Q: The target is a polymorphic toxin type 30 domain-containing protein from Actinomycetes: MRALKPDPNGGAQKGIEYKRKDPETGNTVRLRVHDKDGTAPEGSNAANGDVYRISIGGRYQDEAGNLYHRQVHNPNSPNYNAAAANRTHIPWPSQHPLPY

The starting binder is this nanobody, numbered sequentially: QVQLVESGGGSVQAGGSLRLSCAASGRTDDIVFMAWFRQAPGKERENVAVILWDGDRPYYAESVKGRFTISRDNAKNTVYLQMNSLKPEDTAVYYCAAISWETLIRGRGNPYAYWGQGTQVTVSS

Folding the sequences together gives this model.
């Protein structure tokens, strides 16, 4: 467990990261939990509340298990996809009305 | 596989306090976070509080902030919900739930793979 460093570009300022190795694949799995980020795009999950993010082998996962390039959130990358970037910021369960 | 057992429910007058416990057993080294949910008659199950298994970062539903405290004792593999200033509206069956690393790694929509059987909390006016 480690505290996340402040994002110099105005992203999430507080958070915690956990990591483990997936014993089946050898991939590093990271879970990051972030405070609400007021600098995130209006209407995004990160702007609306606390979120968590899962990365597997450097790729970001959405709730359906789809994996996206590490640059999915970067507007200057050919891998940019704003909708997918938003889906990989998953609302922290206490703020999202998910059934069990 | 993880088994969860809730205890500590009961009846209490409004303004009173209860402490719920959720004991985890089995593959507890695989737990990522644990949560309390509640379900009142005729209503959908709702999240009450969440805590990371290894962290100190709890989250609370707005309706319980300042009154409820979630905590853990990893030596006992147990999560607690301290409920203070109880109101009749808090009457419900309270469930403990957990998500595992296996569930997160394999990614399948429902983040809570394990549930206890529930414990009744009744708050009379």
């Amino acid at each position: 467990m480690r505290a996340l460093k402040p994002d110099p570009n105005g992203g999430a300022q507080k958070g915690i990261e956990y990591k483990r190795k997936d014993p089946e694949t050898g991939n590093t799995v990271r879970l990051r939990v972030h405070d609400k980020d007021g600098t995130a795009p209006e209407g995004s999950n990160a702007a609306n509340g606390d979120v968590y993010r899962i990365s597997i082998g450097g790729r970001y996962q959405d709730e359906a298990g789809n994996l996206y390039h590490r640059q999915v959130h970067n507007p200057n990358s050919p891998n940019y996809n704003a909708a997918a970037a938003n889906r990989t910021h998953i609302p922290w369960p206490s703020q999202h009305p998910l059934p069990y | 596989q993880v088994q969860l057992v809730e205890s500590g429910g009961g009846s209490v007058q409004a303004g009173g306090s209860l402490r719920l416990s959720c004991a985890a057993s089995g593959r507890t080294d695989d737990i990522v976070f644990m949560a309390w949910f509640r379900q009142a008659p005729g209503k959908e199950r709702e999240n009450v509080a969440v805590i990371l298994w290894d962290g100190d970062r709890p989250y609370y539903a707005e309706s319980v902030k300042g009154r409820f405290t979630i905590s853990r004792d990893n030596a006992k593999n147990t999560v607690y919900l301290q409920m203070n200033s109880l109101k009749p509206e808090d009457t419900a069956v309270y469930y403990c739930a957990a998500i595992s690393w296996e569930t997160l790694i394999r990614g399948r929509g429902n983040p809570y793979a394990y549930w206890g059987q529930g414990t009744q909390v009744t708050v009379s006016s």

A: All structures and binding effects here are predicted from modelled interfaces, not measured.

Q: In the first trial, how is binding affected by changing the binder's leucine 104 to tyrosine and isoleucine 105 to phenylalanine?

A: It isn't, really, in the prediction, so the start remains the reference. In CDR3, Tyr104 still rests on target Ile54. The larger Phe105 adds target Arg20, Lys21 and Pro23 but loses a backbone hydrogen bond to Gln61. Gains and losses may cancel.

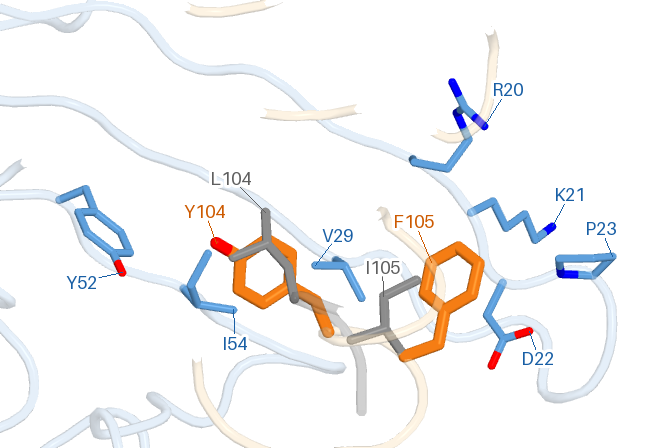
Leucine 104 to tyrosine and isoleucine 105 to phenylalanine (old gray, new orange), with target residues including Val29 and Ile54 in blue. Dashes in these pictures mark polar contacts in a single prediction; the text counts only contacts that most of the models share.

Q: Would you keep or drop aspartate 54 to glutamate with arginine 108 to glycine?

A: Either way; predicted binding hardly shifts, and the reference stays. Glu54 in CDR2 adds a backbone hydrogen bond to target Tyr18, and Gly108 in CDR3 gains one to target Glu63, without evident benefit.

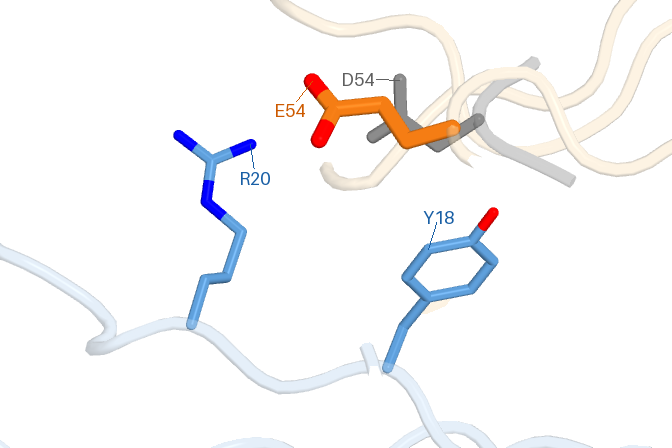
Aspartate 54 to glutamate, near target Tyr18 and Arg20.

Q: Tighter or looser after leucine 52 to threonine and tryptophan 101 to arginine?

A: Far looser, as modelled, with no reliable placement. In the reference, Leu52 touches target Tyr18, Val33 and Trp92, while Trp101 covers target Tyr18, Arg20, Val29 and Leu31. Polar replacements probably suit this largely hydrophobic surface poorly.

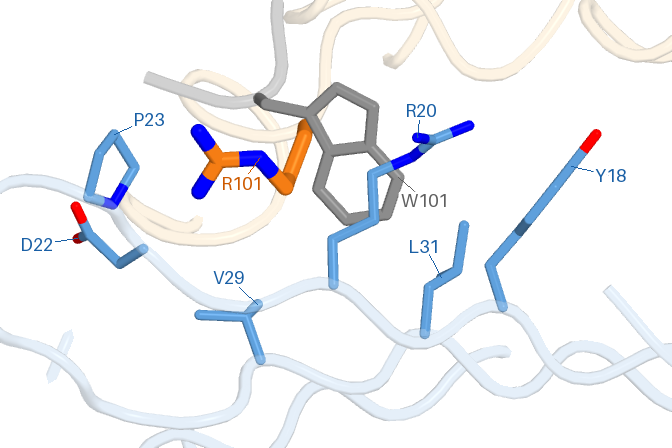
Tryptophan 101 to arginine, near target Tyr18, Arg20 and Val29.

Q: Might valine 50 to threonine with proline 111 to isoleucine be expected to bind more poorly?

A: No; it is predicted to bind better and becomes the reference. Thr50 in CDR2, similar in shape to valine, keeps target Trp92 and Pro93. In CDR3, Pro111 only grazes target Tyr52, whereas Ile111 lies against target Leu98. Either substitution could be responsible, and the gain comes despite binder Ile105 losing its hydrogen bond to target Gln61.

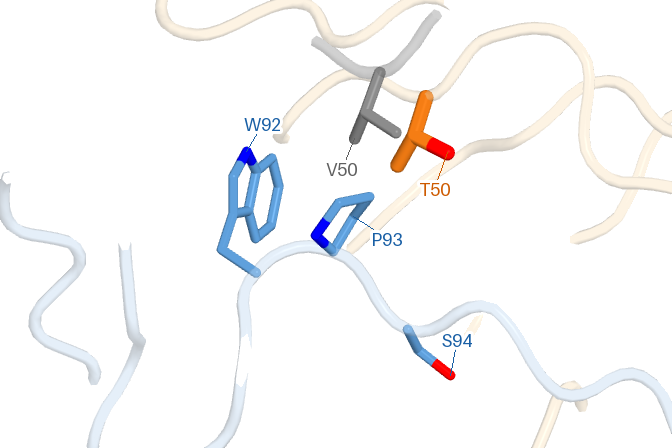
Valine 50 to threonine, near target Trp92 and Pro93.

Q: Is binding impaired by aspartate 29 to tyrosine?

A: No, predicted binding is preserved, and the reference stands. Both CDR1 side chains merely brush target Arg20, suggesting a peripheral position. Binder Arg57 loses its salt bridge to target Asp35 at no apparent cost.

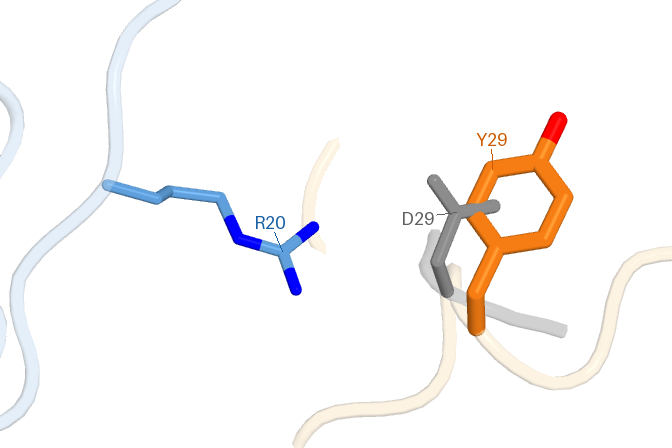
Aspartate 29 to tyrosine, near target Arg20.

Q: If phenylalanine 33 to leucine and arginine 57 to isoleucine go in, is the complex more or less stable?

A: Less stable, by prediction. Phe33 in CDR1 sits against target Leu31, Tyr52 and Trp92, and Arg57 in CDR2 pairs with target Asp35 and Asp50. Their replacements, lacking the ring and the charge, scarcely reach the target, and the binder shifts.

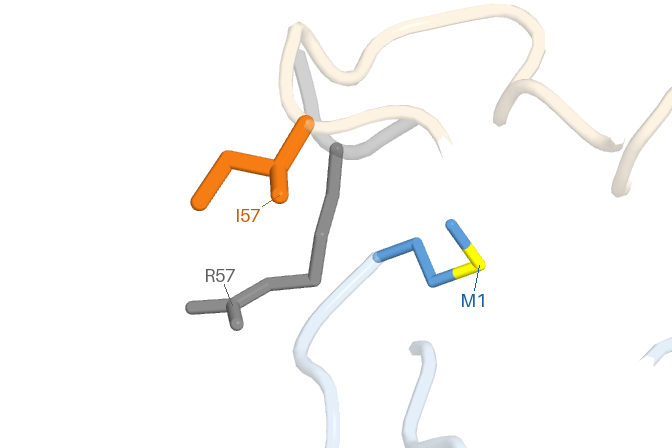
Arginine 57 to isoleucine near target Met1, with the old binder overlaid on the new pose.

Q: How is binding affected by phenylalanine 33 to asparagine alone?

A: Negatively, in the model. The binder moves again, Asn33 only skims target Pro99, and binder Thr50 leaves target Trp92 and Pro93. A ring at 33 seems to anchor the binder against the target's aromatic residues.

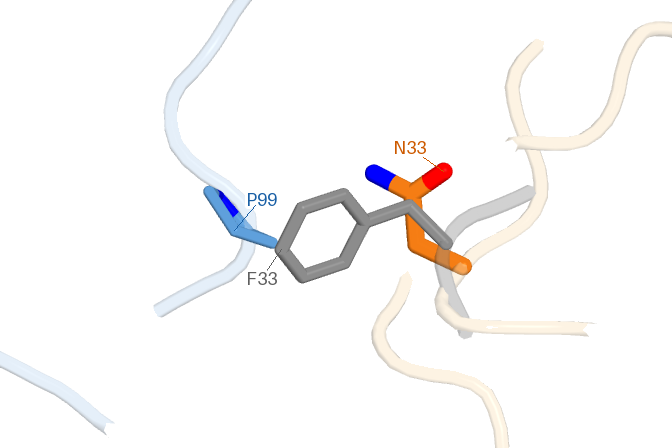
Phenylalanine 33 to asparagine near target Pro99, with the old binder overlaid on the new pose.

Q: Keep or drop aspartate 54 to histidine with tyrosine 112 to aspartate?

A: Drop it; predicted binding suffers. His54 meets target Tyr18 much as the tolerated glutamate does. In CDR3, Asp112 gives up tyrosine's packing against target Pro97, which binder Trp115 also loses. Uncovering that proline may be the cost, though neither substitution is tested alone.

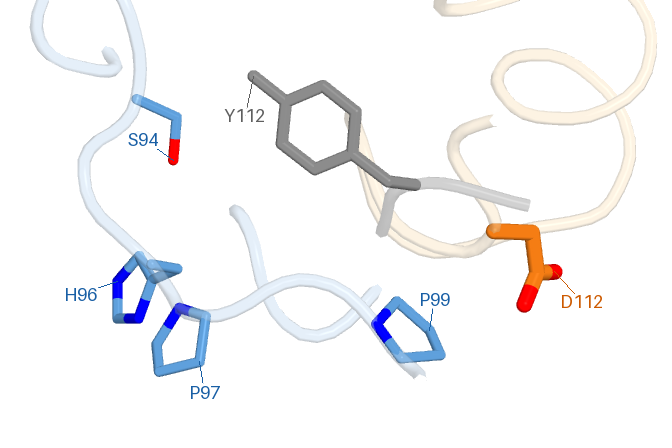
Tyrosine 112 to aspartate, near target Pro97 and Pro99.

Q: Tighter or looser after threonine 50 to glycine, arginine 108 to asparagine and tyrosine 112 to tryptophan?

A: Much looser is the prediction, and no dependable arrangement emerges. Glycine removes the side chain touching target Trp92 and Pro93, and tryptophan might crowd target Pro97. Binder Arg108 has little contact to lose, but the effects can't be separated.

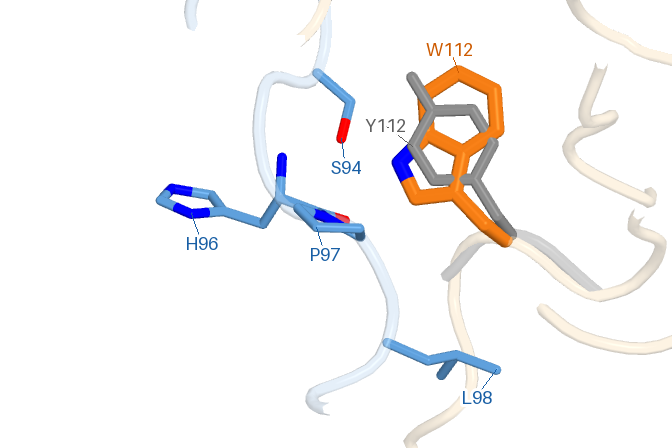
Tyrosine 112 to tryptophan near target His96 and Pro97, with the variant overlaid on the earlier pose.

Q: Might tyrosine 59 to phenylalanine weaken binding?

A: No; similar binding is expected, leaving the reference unchanged. Either ring at this CDR2 position lies against target Pro93, so the hydroxyl appears dispensable.

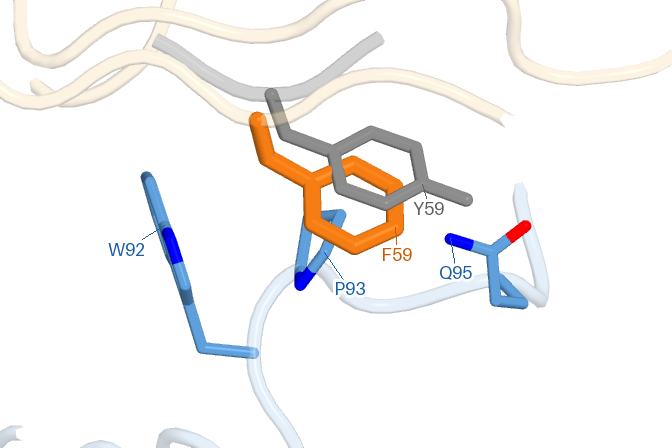
Tyrosine 59 to phenylalanine, near target Trp92 and Pro93.

Q: Is binding impaired by tryptophan 101 to glutamine with glycine 107 to leucine?

A: Yes, predicted binding is impaired, and the binder's placement is uncertain. Glutamine probably can't replace tryptophan's broad face across target Tyr18, Arg20, Val29 and Leu31. Leucine could also strain CDR3 where glycine passes target Gln61 and Ala64.

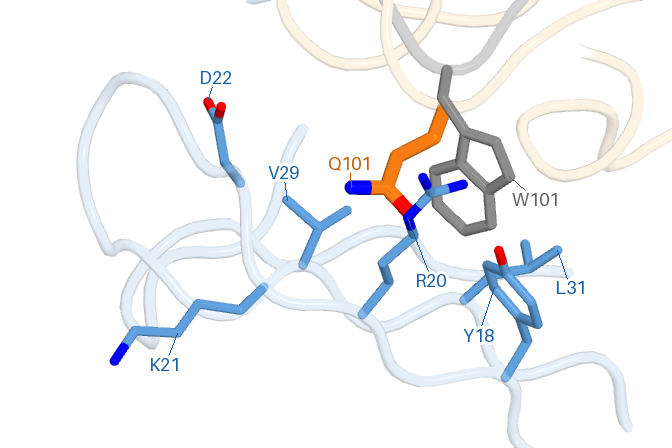
Tryptophan 101 to glutamine, near target Tyr18, Arg20 and Leu31.

Q: With phenylalanine 33 to tryptophan, is the complex more or less stable?

A: Far more stable, as computed, making this the reference. Trp33 keeps target Tyr52 and Trp92, though not Leu31, and binder Leu52 now also meets target Trp92. The larger ring plausibly fills this aromatic patch better, although the contacts alone don't explain so large a gain.

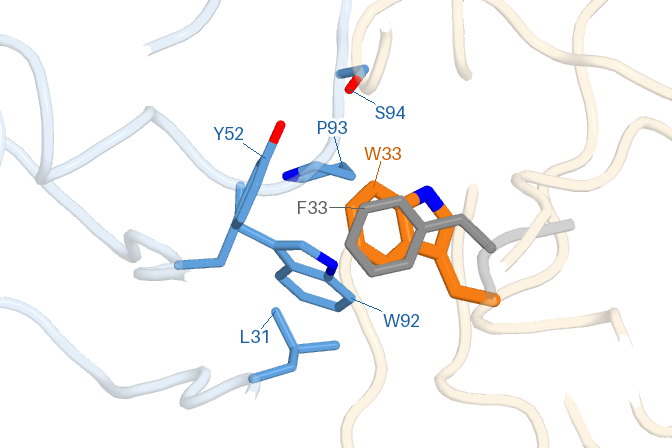
Phenylalanine 33 to tryptophan, near target Tyr52 and Trp92.

Q: How does glycine 55 to aspartate affect binding?

A: Very negatively, in the prediction. Gly55 in CDR2 makes a backbone hydrogen bond to target Tyr18; Asp55 instead meets target Met1. The binder shifts, taking its Thr50 off target Trp92 and Pro93. The loop may need glycine's small size or backbone freedom.

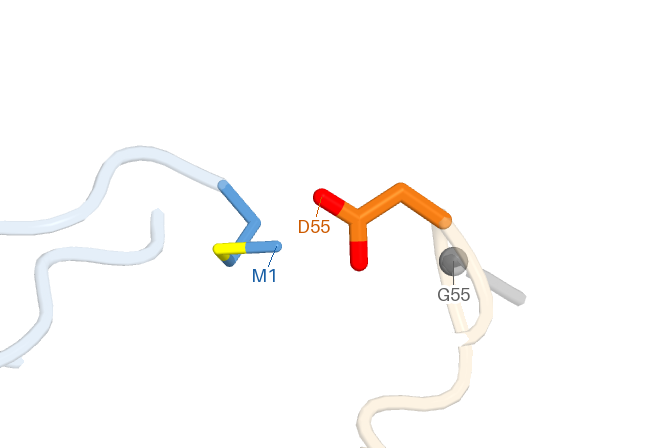
Glycine 55 to aspartate near target Met1, with the old binder overlaid on the new pose.

Q: Would you keep or drop tryptophan 33 to phenylalanine with isoleucine 105 to valine?

A: Drop it; modelled binding suffers badly. Val105 retains target Asp22 and Val29, and Phe33 regains target Leu31, but binder Arg57 and Leu104 lose target Trp92 and Tyr52, respectively. Given the earlier single substitution at 33, losing tryptophan is the likelier cause.

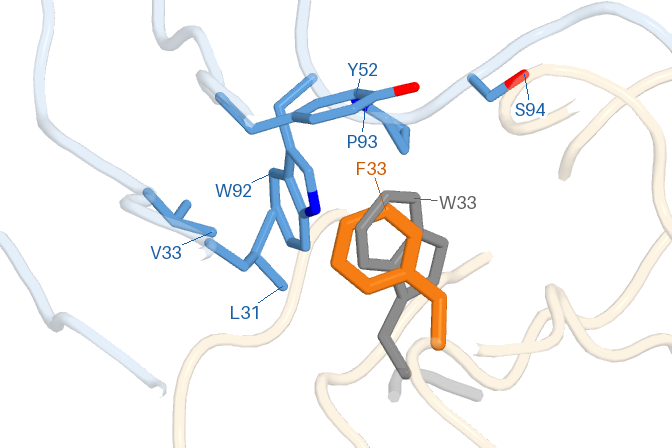
Tryptophan 33 to phenylalanine, near target Leu31, Tyr52 and Trp92.

Q: Tighter or looser after isoleucine 99 to alanine, isoleucine 105 to leucine and asparagine 110 to isoleucine?

A: Tighter, by prediction, and all three CDR3 substitutions enter the reference. Ala99 gives up only a glancing touch on target Ser94. Leu105 keeps target Val29 and trades Asp22 for Ile56, while Ile110 replaces asparagine's faint contacts with packing against target Pro99. Binder Asp30 also gains a salt bridge to target Arg20. Better hydrophobic matching may help, but no single substitution can be credited.

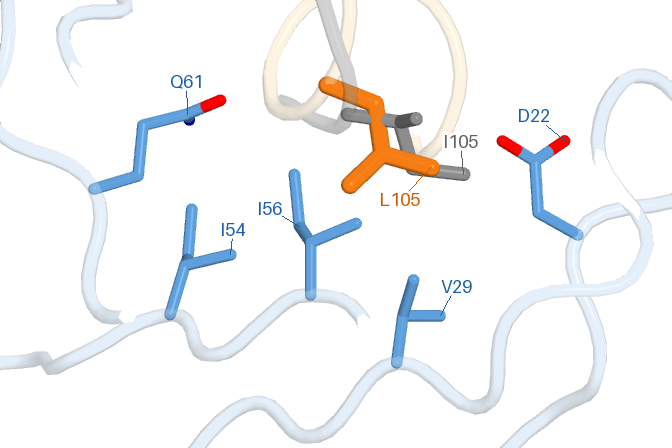
Isoleucine 105 to leucine, near target Asp22, Val29 and Ile56.

Q: Might leucine 52 to methionine with tyrosine 112 to threonine bind more poorly?

A: Yes, far poorer binding is expected, with no trustworthy pose. In the reference, Leu52 contacts target Tyr18 and Trp92, while Tyr112 rests on target Ser94 and hydrogen-bonds to its backbone. Flexible methionine may fit less snugly, or threonine may fall short.

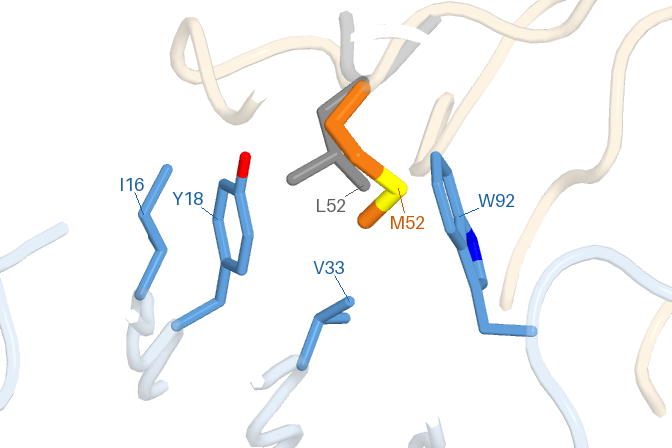
Leucine 52 to methionine near target Tyr18 and Trp92, with the variant overlaid on the earlier pose.

Q: Which design is best overall?

A: The one carrying Trp33, Thr50, Ala99, Leu105, Ile110 and Ile111. It has a confidently modelled interface and is predicted to bind far better than the start: QVQLVESGGGSVQAGGSLRLSCAASGRTDDIVWMAWFRQAPGKERENVATILWDGDRPYYAESVKGRFTISRDNAKNTVYLQMNSLKPEDTAVYYCAAASWETLLRGRGIIYAYWGQGTQVTVSS

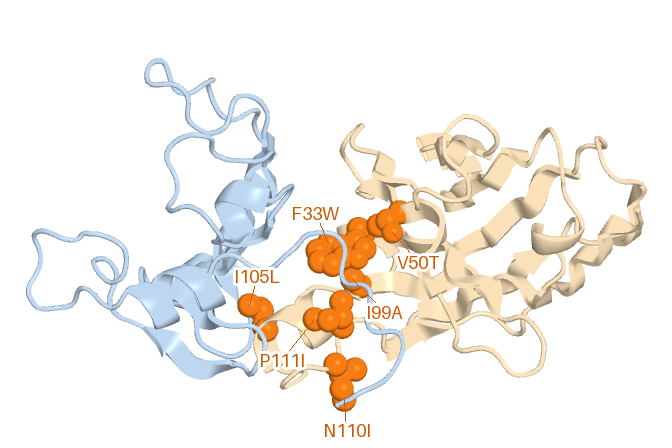
The final complex, target pale blue and binder pale orange, with side chains that differ from the start as orange spheres.

Q: What does this target want from a binder?

A: The predictions most clearly favor a large aromatic at binder position 33, preferably tryptophan, against target Tyr52 and Trp92, and glycine at 55 beside target Tyr18.

Combined substitutions suggest keeping the binder's hydrophobic Leu52 and Trp101 around target Tyr18, its compact Thr50 at target Trp92 and Pro93, its positive Arg57 opposite target Asp50, and its Tyr112 on the target loop containing Ser94 and Pro97. They also favor aliphatic side chains at binder positions 105, 110 and 111.

Binder positions 29 and 59 tolerate the changes tried. The predictions argue against non-aromatic residues at 33, aspartate at 55, and polar replacements for the rings at 101 and 112.